The target is the Holliday junction branch migration complex subunit RuvA from Catonella.

Target sequence: MIASVKGKLEGVTTESVIIDVNGLGVEAIVPTTVINLLPKIDENIKLHTYLHVREDVMQLYGFLEKEDLDFFKLLITVNGIGPKAAIAILSSMPTDILTFAILSEDTKTIQKAQGIGAKTAKKLVLELKDKVGIIKTPQNTGSEIYDNAALTIGINSEIKDEAVQVLTALGYSQTEAVKAISTVEMYEEMTSEELVKLSLKNLM

Starting minibinder sequence: SIRKELVKAFKEFLKKPNEKTLKKAIKAYIQFRLENFSSKENRKVKKAVNLLFRLGFSVSEIMKILAKQFLKKVENQ

In silico complex, binder last:
Amino acid sequence: MIASVKGKLEGVTTESVIIDVNGLGVEAIVPTTVINLLPKIDENIKLHTYLHVREDVMQLYGFLEKEDLDFFKLLITVNGIGPKAAIAILSSMPTDILTFAILSEDTKTIQKAQGIGAKTAKKLVLELKDKVGIIKTPQNTGSEIYDNAALTIGINSEIKDEAVQVLTALGYSQTEAVKAISTVEMYEEMTSEELVKLSLKNLM
Amino acid sequence: SIRKELVKAFKEFLKKPNEKTLKKAIKAYIQFRLENFSSKENRKVKKAVNLLFRLGFSVSEIMKILAKQFLKKVENQ
């Protein structure tokens, strides 16, 4: 119903933003990653939004990128994952890391999100494993504002993607490649070549 | 027929890996790739093979990987 909100940033809380749309203050709940990427007060901002309506609640959820909104919508389709849990998941990790965790069946990484237990993480993986390829790499121009930790996570994702490409070029399926890579303990400064070598030990 | 020749060469190589069966497998594989894949697709395989050479894999070890994965796909079709 409300697909997007565009206006001037009026206020920020720990979990929400208020956007002034010609004198109307619109509050949207956002992931922590959005909070870290906001412009200055009174600057223009546009959020892609999802309006959650129940008998006793009307709440707007907002994202800087369309792909993040699409991932949010996908997450809330999983029984046991509501909007609060989906925001927690998207606040805890970039969508690239989340996609890789789902494809590799890494329920431990998913459980790092507050309020997500082992049973729910397994259900999330089972239900979304075949669907995350549709929303794949988000075109997120705001990822450059991530701190050094987020940059390090992005570098690890690139190393894993390169390793997947090598393994699939050798004839392994994407699922086999991702599973083999997920069993390898990553270390600082690990190259895609080293990751391929260790992954092949598990495939051979 | 090129595909059938590759299947035969790969099976012989995996059953009895030696210099003769290895050379036949390489020749058959190159012919198969030139007939069935674009230059862009073949460059991806060449990059992967070159990476394995840098990691210290022998030609025989690389060809075993390629043969096993190809035959697995043939059986699933």

All structures and binding effects here are computed predictions, not measurements.

Does L55R make the binder less sticky toward the target? Yes, it is predicted to be less sticky. Leu55, in the binder's helix 3, lies against target Glu193 and Lys197, and with arginine no reliable pose emerges. Leucine probably fits against the hydrocarbon stems of those side chains better than a longer, charged residue can. The starting design remains the parent.

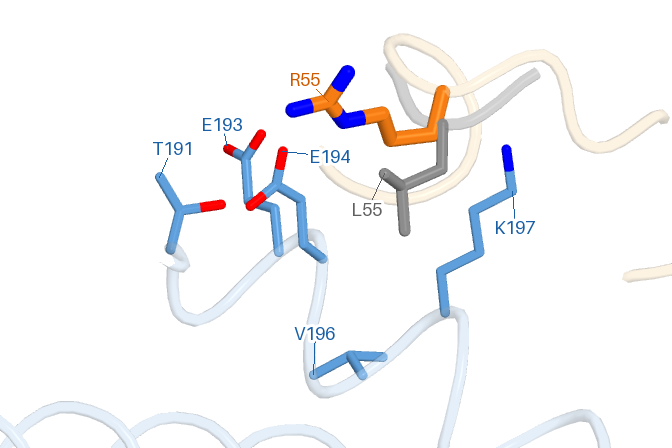
L55R overlaid on the parent's pose near target Glu193 and Lys197, with the old side chain gray, the new one orange and target residues blue. Dashes in these pictures mark polar contacts in a single prediction; the discussion ignores those that don't recur across predictions.

How does L52F/K72R change affinity? It lowers predicted affinity, so the parent stays. Binder Leu52 touches target Leu170, while binder Lys72, in helix 4, forms a salt bridge with target Glu176. The variant cannot be placed confidently. Arginine keeps the charge, so crowding by phenylalanine is the likelier cause, though neither mutation is tested alone.

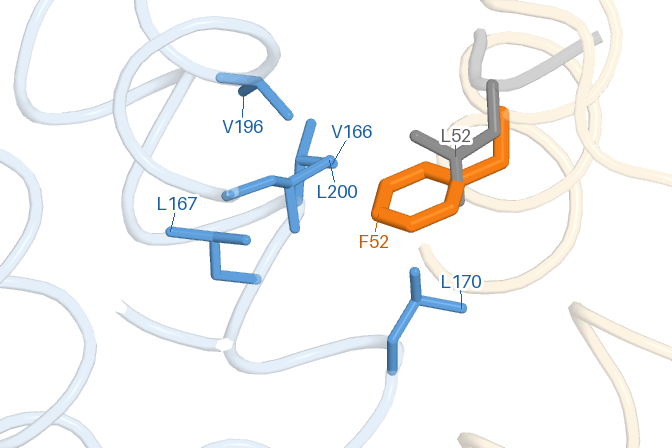
L52F beside target Val166, Leu170 and Leu200.

What effect does V59Q have on affinity? Predicted affinity increases, and this design becomes the parent. Neither valine nor glutamine at this helix 4 position holds a steady target contact. The pose shifts, however, bringing binder Val45 against target Ala169, so the benefit may be indirect.

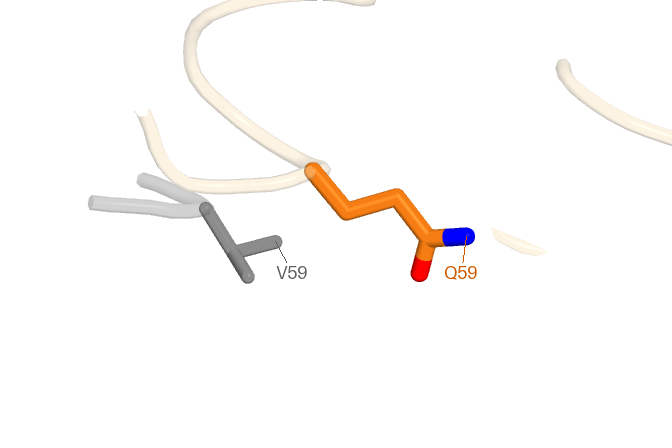
V59Q, with no target residue close enough to draw.

Does I26V/R43E push affinity up or down? Up, by prediction, and both mutations carry forward. Binder position 26 in helix 2 and position 43 in helix 3 have no lasting hold on the target before or after. The pose moves again, but the contacts do not explain the gain.

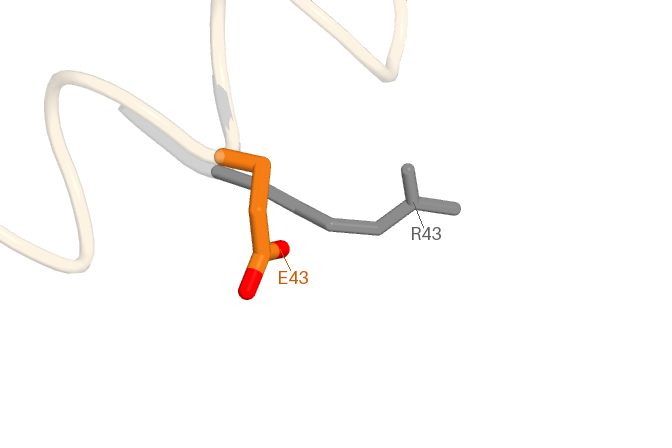
R43E, with no target residue near enough to show.

What does L55W/K73Q do to binding? It greatly weakens predicted binding and is dropped. In the parent, Leu55 rests on target Glu193 and Lys197, and Lys73 in helix 4 hydrogen-bonds to the backbone of target Gly171. The variant has no dependable pose. Tryptophan, like arginine, may be too large at 55, although the change at 73 could contribute.

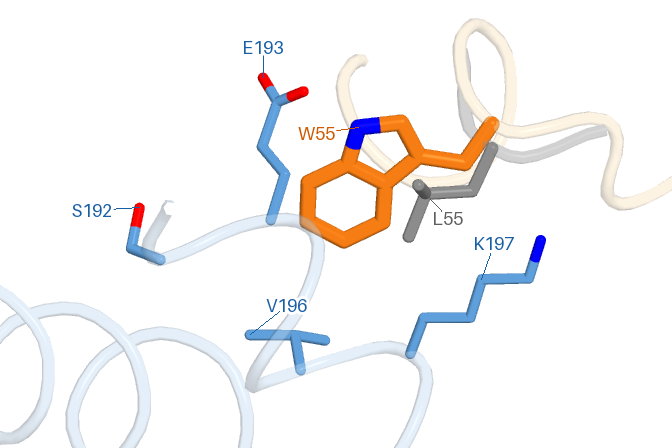
L55W overlaid on the parent's pose near target Glu193, Val196 and Lys197.

Relative to the parent, would K44E be expected to raise or lower binding? Lower it, and sharply, so the parent stays. Binder Lys44 in helix 3 only grazes target Ala169, yet the mutation leaves the pose uncertain. So light a contact cannot explain this. Reversing the charge may be unfavorable near a target surface bearing several glutamates.

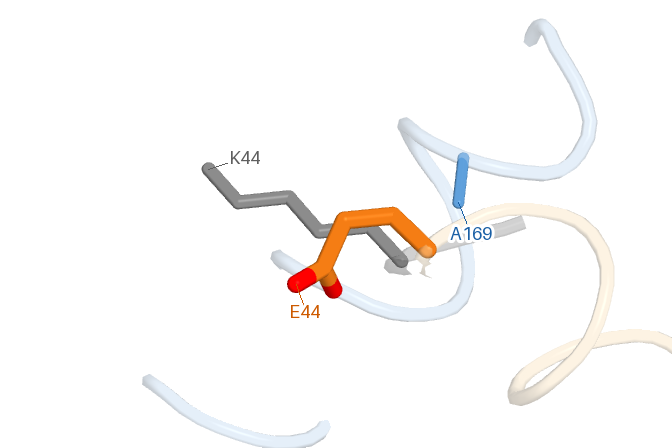
K44E beside target Ala169.

With A48R/L52Y, does the binder become less sticky? Yes, far less in the prediction, and the design is set aside. Binder Ala48 nestles against target Val166 and Leu170, and binder Leu52 shares Leu170. No convincing pose survives the substitutions. Both add bulk and polarity at a hydrophobic patch that seems to have little room, and either could be responsible.

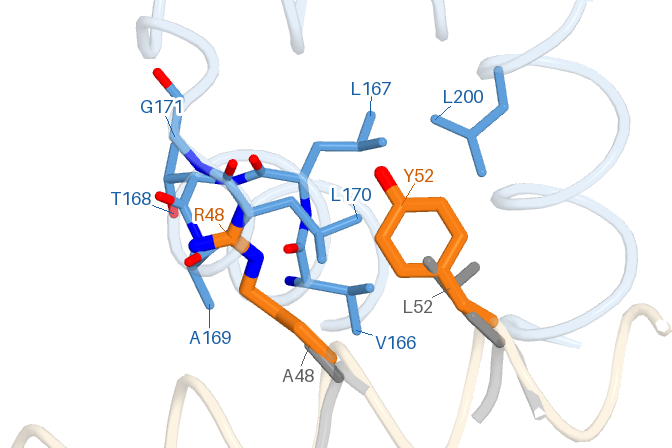
A48R/L52Y overlaid on the parent's pose near target Val166, Leu170 and Leu200.

How does L34M/L51M change affinity? It raises predicted affinity, giving a new parent. Binder position 34 in helix 2 has no steady contact with either side chain. In helix 3, Met51 keeps leucine's contacts with target Glu193 and Val196 and also reaches Val166, while binder Leu52 now meets target Leu200. Flexible, unbranched methionine may fill this hydrophobic site better, though its contribution is not isolated.

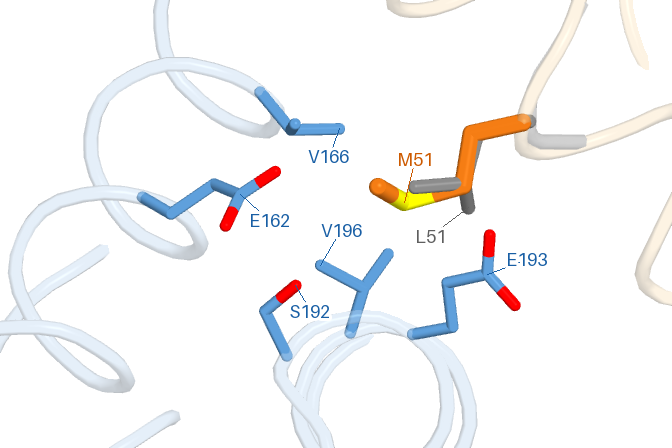
L51M among target Val166, Glu193 and Val196.

What is the effect of I65K/K73E on affinity? Predicted affinity decreases steeply, and the parent is kept. Binder Ile65 in helix 4 sits against target Tyr172 and Met204, and binder Lys73 donates a hydrogen bond to the target's Gly171 backbone. The variant's placement is unreliable. Lysine would put a charge into a hydrophobic contact and glutamate cannot donate that bond, so both are plausible causes.

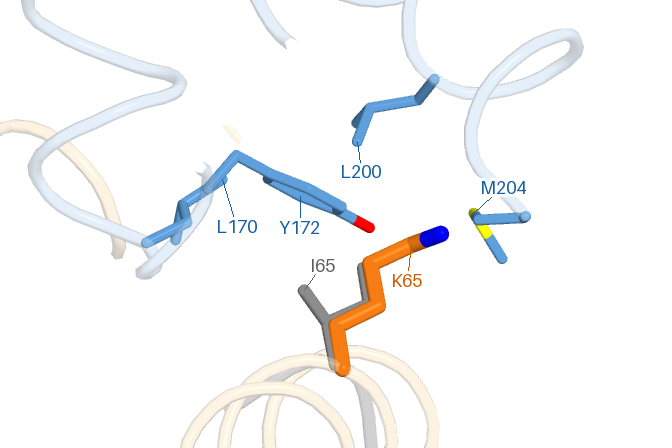
I65K overlaid on the parent's pose near target Tyr172, Leu200 and Met204.

Would L55F/Q69F push affinity up or down? Far down, according to the prediction, so neither mutation is kept. The binder gives up Leu55 against target Glu193 and Lys197, and helix 4's Gln69 against target Gly171 and Tyr172, and no clear pose results. Every larger residue tried at 55 has accompanied a decline, suggesting a tight fit, but Phe69 may share the blame.

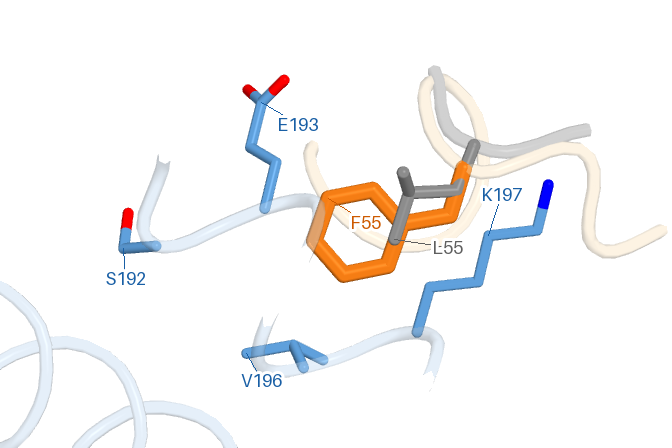
L55F overlaid on the parent's pose near target Glu193, Val196 and Lys197.

What does E43R/K46S do to binding? It greatly strengthens predicted binding, and this design becomes the parent. Neither helix 3 position had a steady contact before. Now the pose shifts, and the restored Arg43 lies against target Leu37 and Leu64 and forms a salt bridge with Glu65. Binder Ser46 hydrogen-bonds to target Thr95 and Asp96, including the latter's backbone.

In the binder's helix 2, Val26 gains target Phe100 and Tyr29 gains target Ile97 and Phe100, although binder Leu52 loses target Leu200. Arg43 made no steady contact in the starting design, so the small serine may let this face approach closely enough for arginine to pair. That is an inference, since other mutations have also intervened.

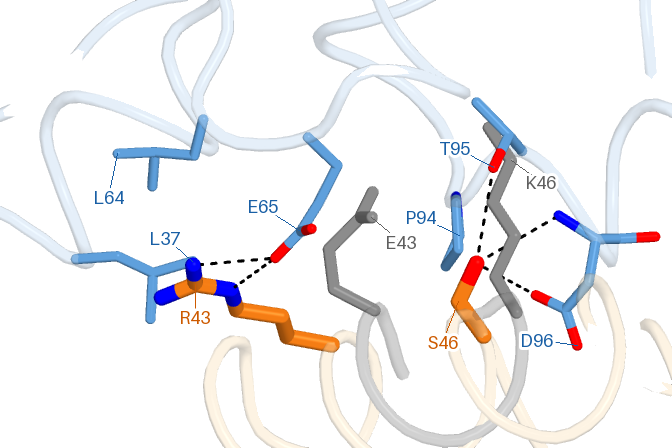
E43R/K46S, with the old binder overlaid on the new pose, near target Leu37, Leu64, Glu65, Thr95 and Asp96.

Compared with the parent, should I30H/K73R raise or lower binding? It is expected to lower it, and is not kept. Binder Ile30 in helix 2 packs among target Ile97, Phe100, Ala101 and Thr109, whereas histidine retains only Ile97. Binder Arg73 hydrogen-bonds to the target's Gly171 backbone and binder Met34 gains target Pro94, but binder Tyr29 loses target Phe100 and binder Ser46 loses hydrogen bonds to target Thr95 and the Asp96 backbone. A polar ring probably suits this hydrophobic patch poorly, though the mutations are not separated.

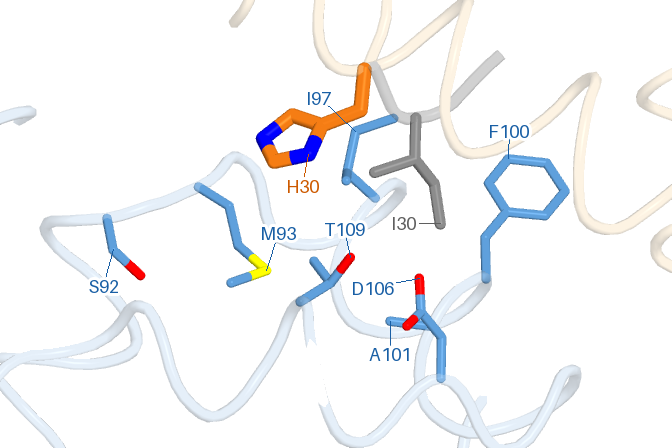
I30H near target Ile97, Phe100, Ala101 and Thr109.

Does Q59L make the binder less sticky? No, it is predicted to be about equally sticky, and the parent stays. In the present pose, binder Gln59 touches target Phe100 and Leu103 and hydrogen-bonds to the Phe100 backbone. Leucine keeps the packing without the bond, and binder Lys23 gains a salt bridge with target Glu105. These changes may roughly cancel.

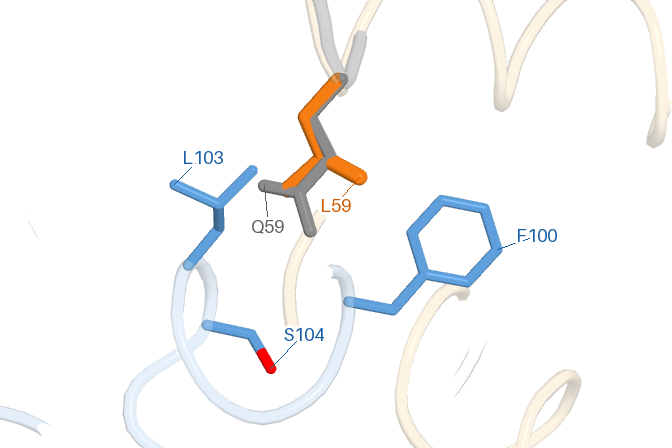
Q59L beside target Phe100 and Leu103.

How does N50K/Q59L change affinity? It lowers predicted affinity and is discarded. Leu59 behaves as before, which points to position 50 in the binder's helix 3. Asn50 fits against target Glu67 and Asp96 and hydrogen-bonds to Thr95. Lysine keeps that bond and forms salt bridges with target Glu67 and Asp68, but leaves Asp96. Salt bridges must pay for displacing water and may be worth less here than asparagine's compact fit.

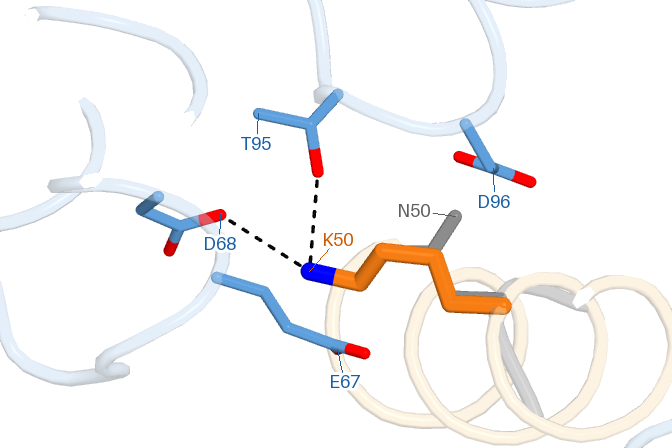
N50K among target Glu67, Asp68, Thr95 and Asp96.

What effect does I65V/K73F have on affinity? No discernible effect is predicted, so the parent is retained. Binder Val65 preserves isoleucine's contacts with target Tyr172 and Met204. Binder Phe73 gives up lysine's contact with target Gly171, while binder Leu52 regains target Leu200. A smaller hydrophobic residue seems adequate at 65, and Lys73 appears dispensable in this pose.

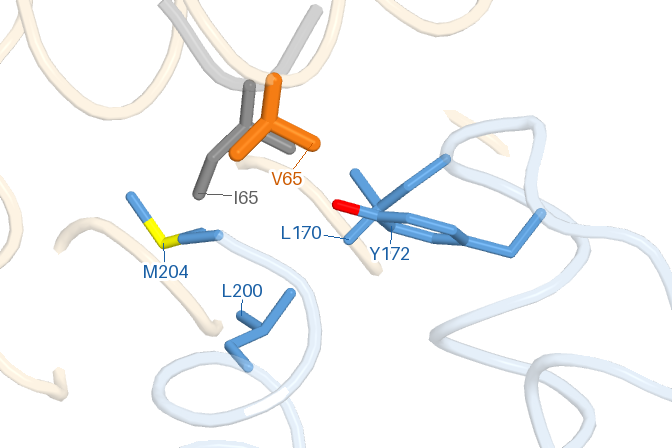
I65V near target Tyr172, Leu200 and Met204.

The best design overall is the one reached with E43R/K46S. It differs from the start by I26V/L34M/K46S/L51M/V59Q and is predicted to bind far better, with a confidently modelled interface.

Final sequence: SIRKELVKAFKEFLKKPNEKTLKKAVKAYIQFRMENFSSKENRKVSKAVNMLFRLGFSQSEIMKILAKQFLKKVENQ

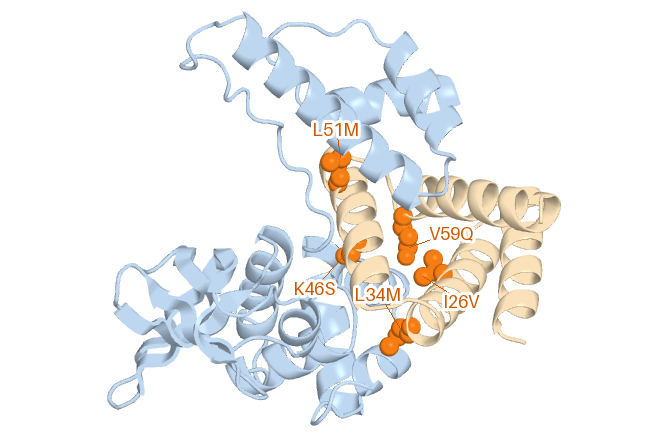
The final complex, with the target pale blue, the binder pale orange and side chains that differ from the start as orange spheres.

The predictions favor a binder that covers two hydrophobic patches. Around target Val166, Leu170, Tyr172, Val196 and Leu200, they favor small Ala48, flexible Met51, leucines at 52 and 55, and isoleucine or valine at 65, with Phe57 alongside. Around target Ile97 and Phe100, they favor nonpolar packing from binder Val26, Tyr29, Ile30 and Phe53, with either glutamine or leucine at 59.

The favored polar contacts come from compact binder Ser46 and Asn50 against target Thr95 and Asp96. Binder Arg33, Arg43, Lys47, Arg54 and Lys72 add salt bridges to the target's acidic residues.

The predictions disfavor arginine at binder position 55, glutamate at 44 and, by inference, lysine at 50. On the weaker evidence of paired mutations, they also argue against bulky residues at 48, 52 and 55, and against polar or charged ones at 30 and 65.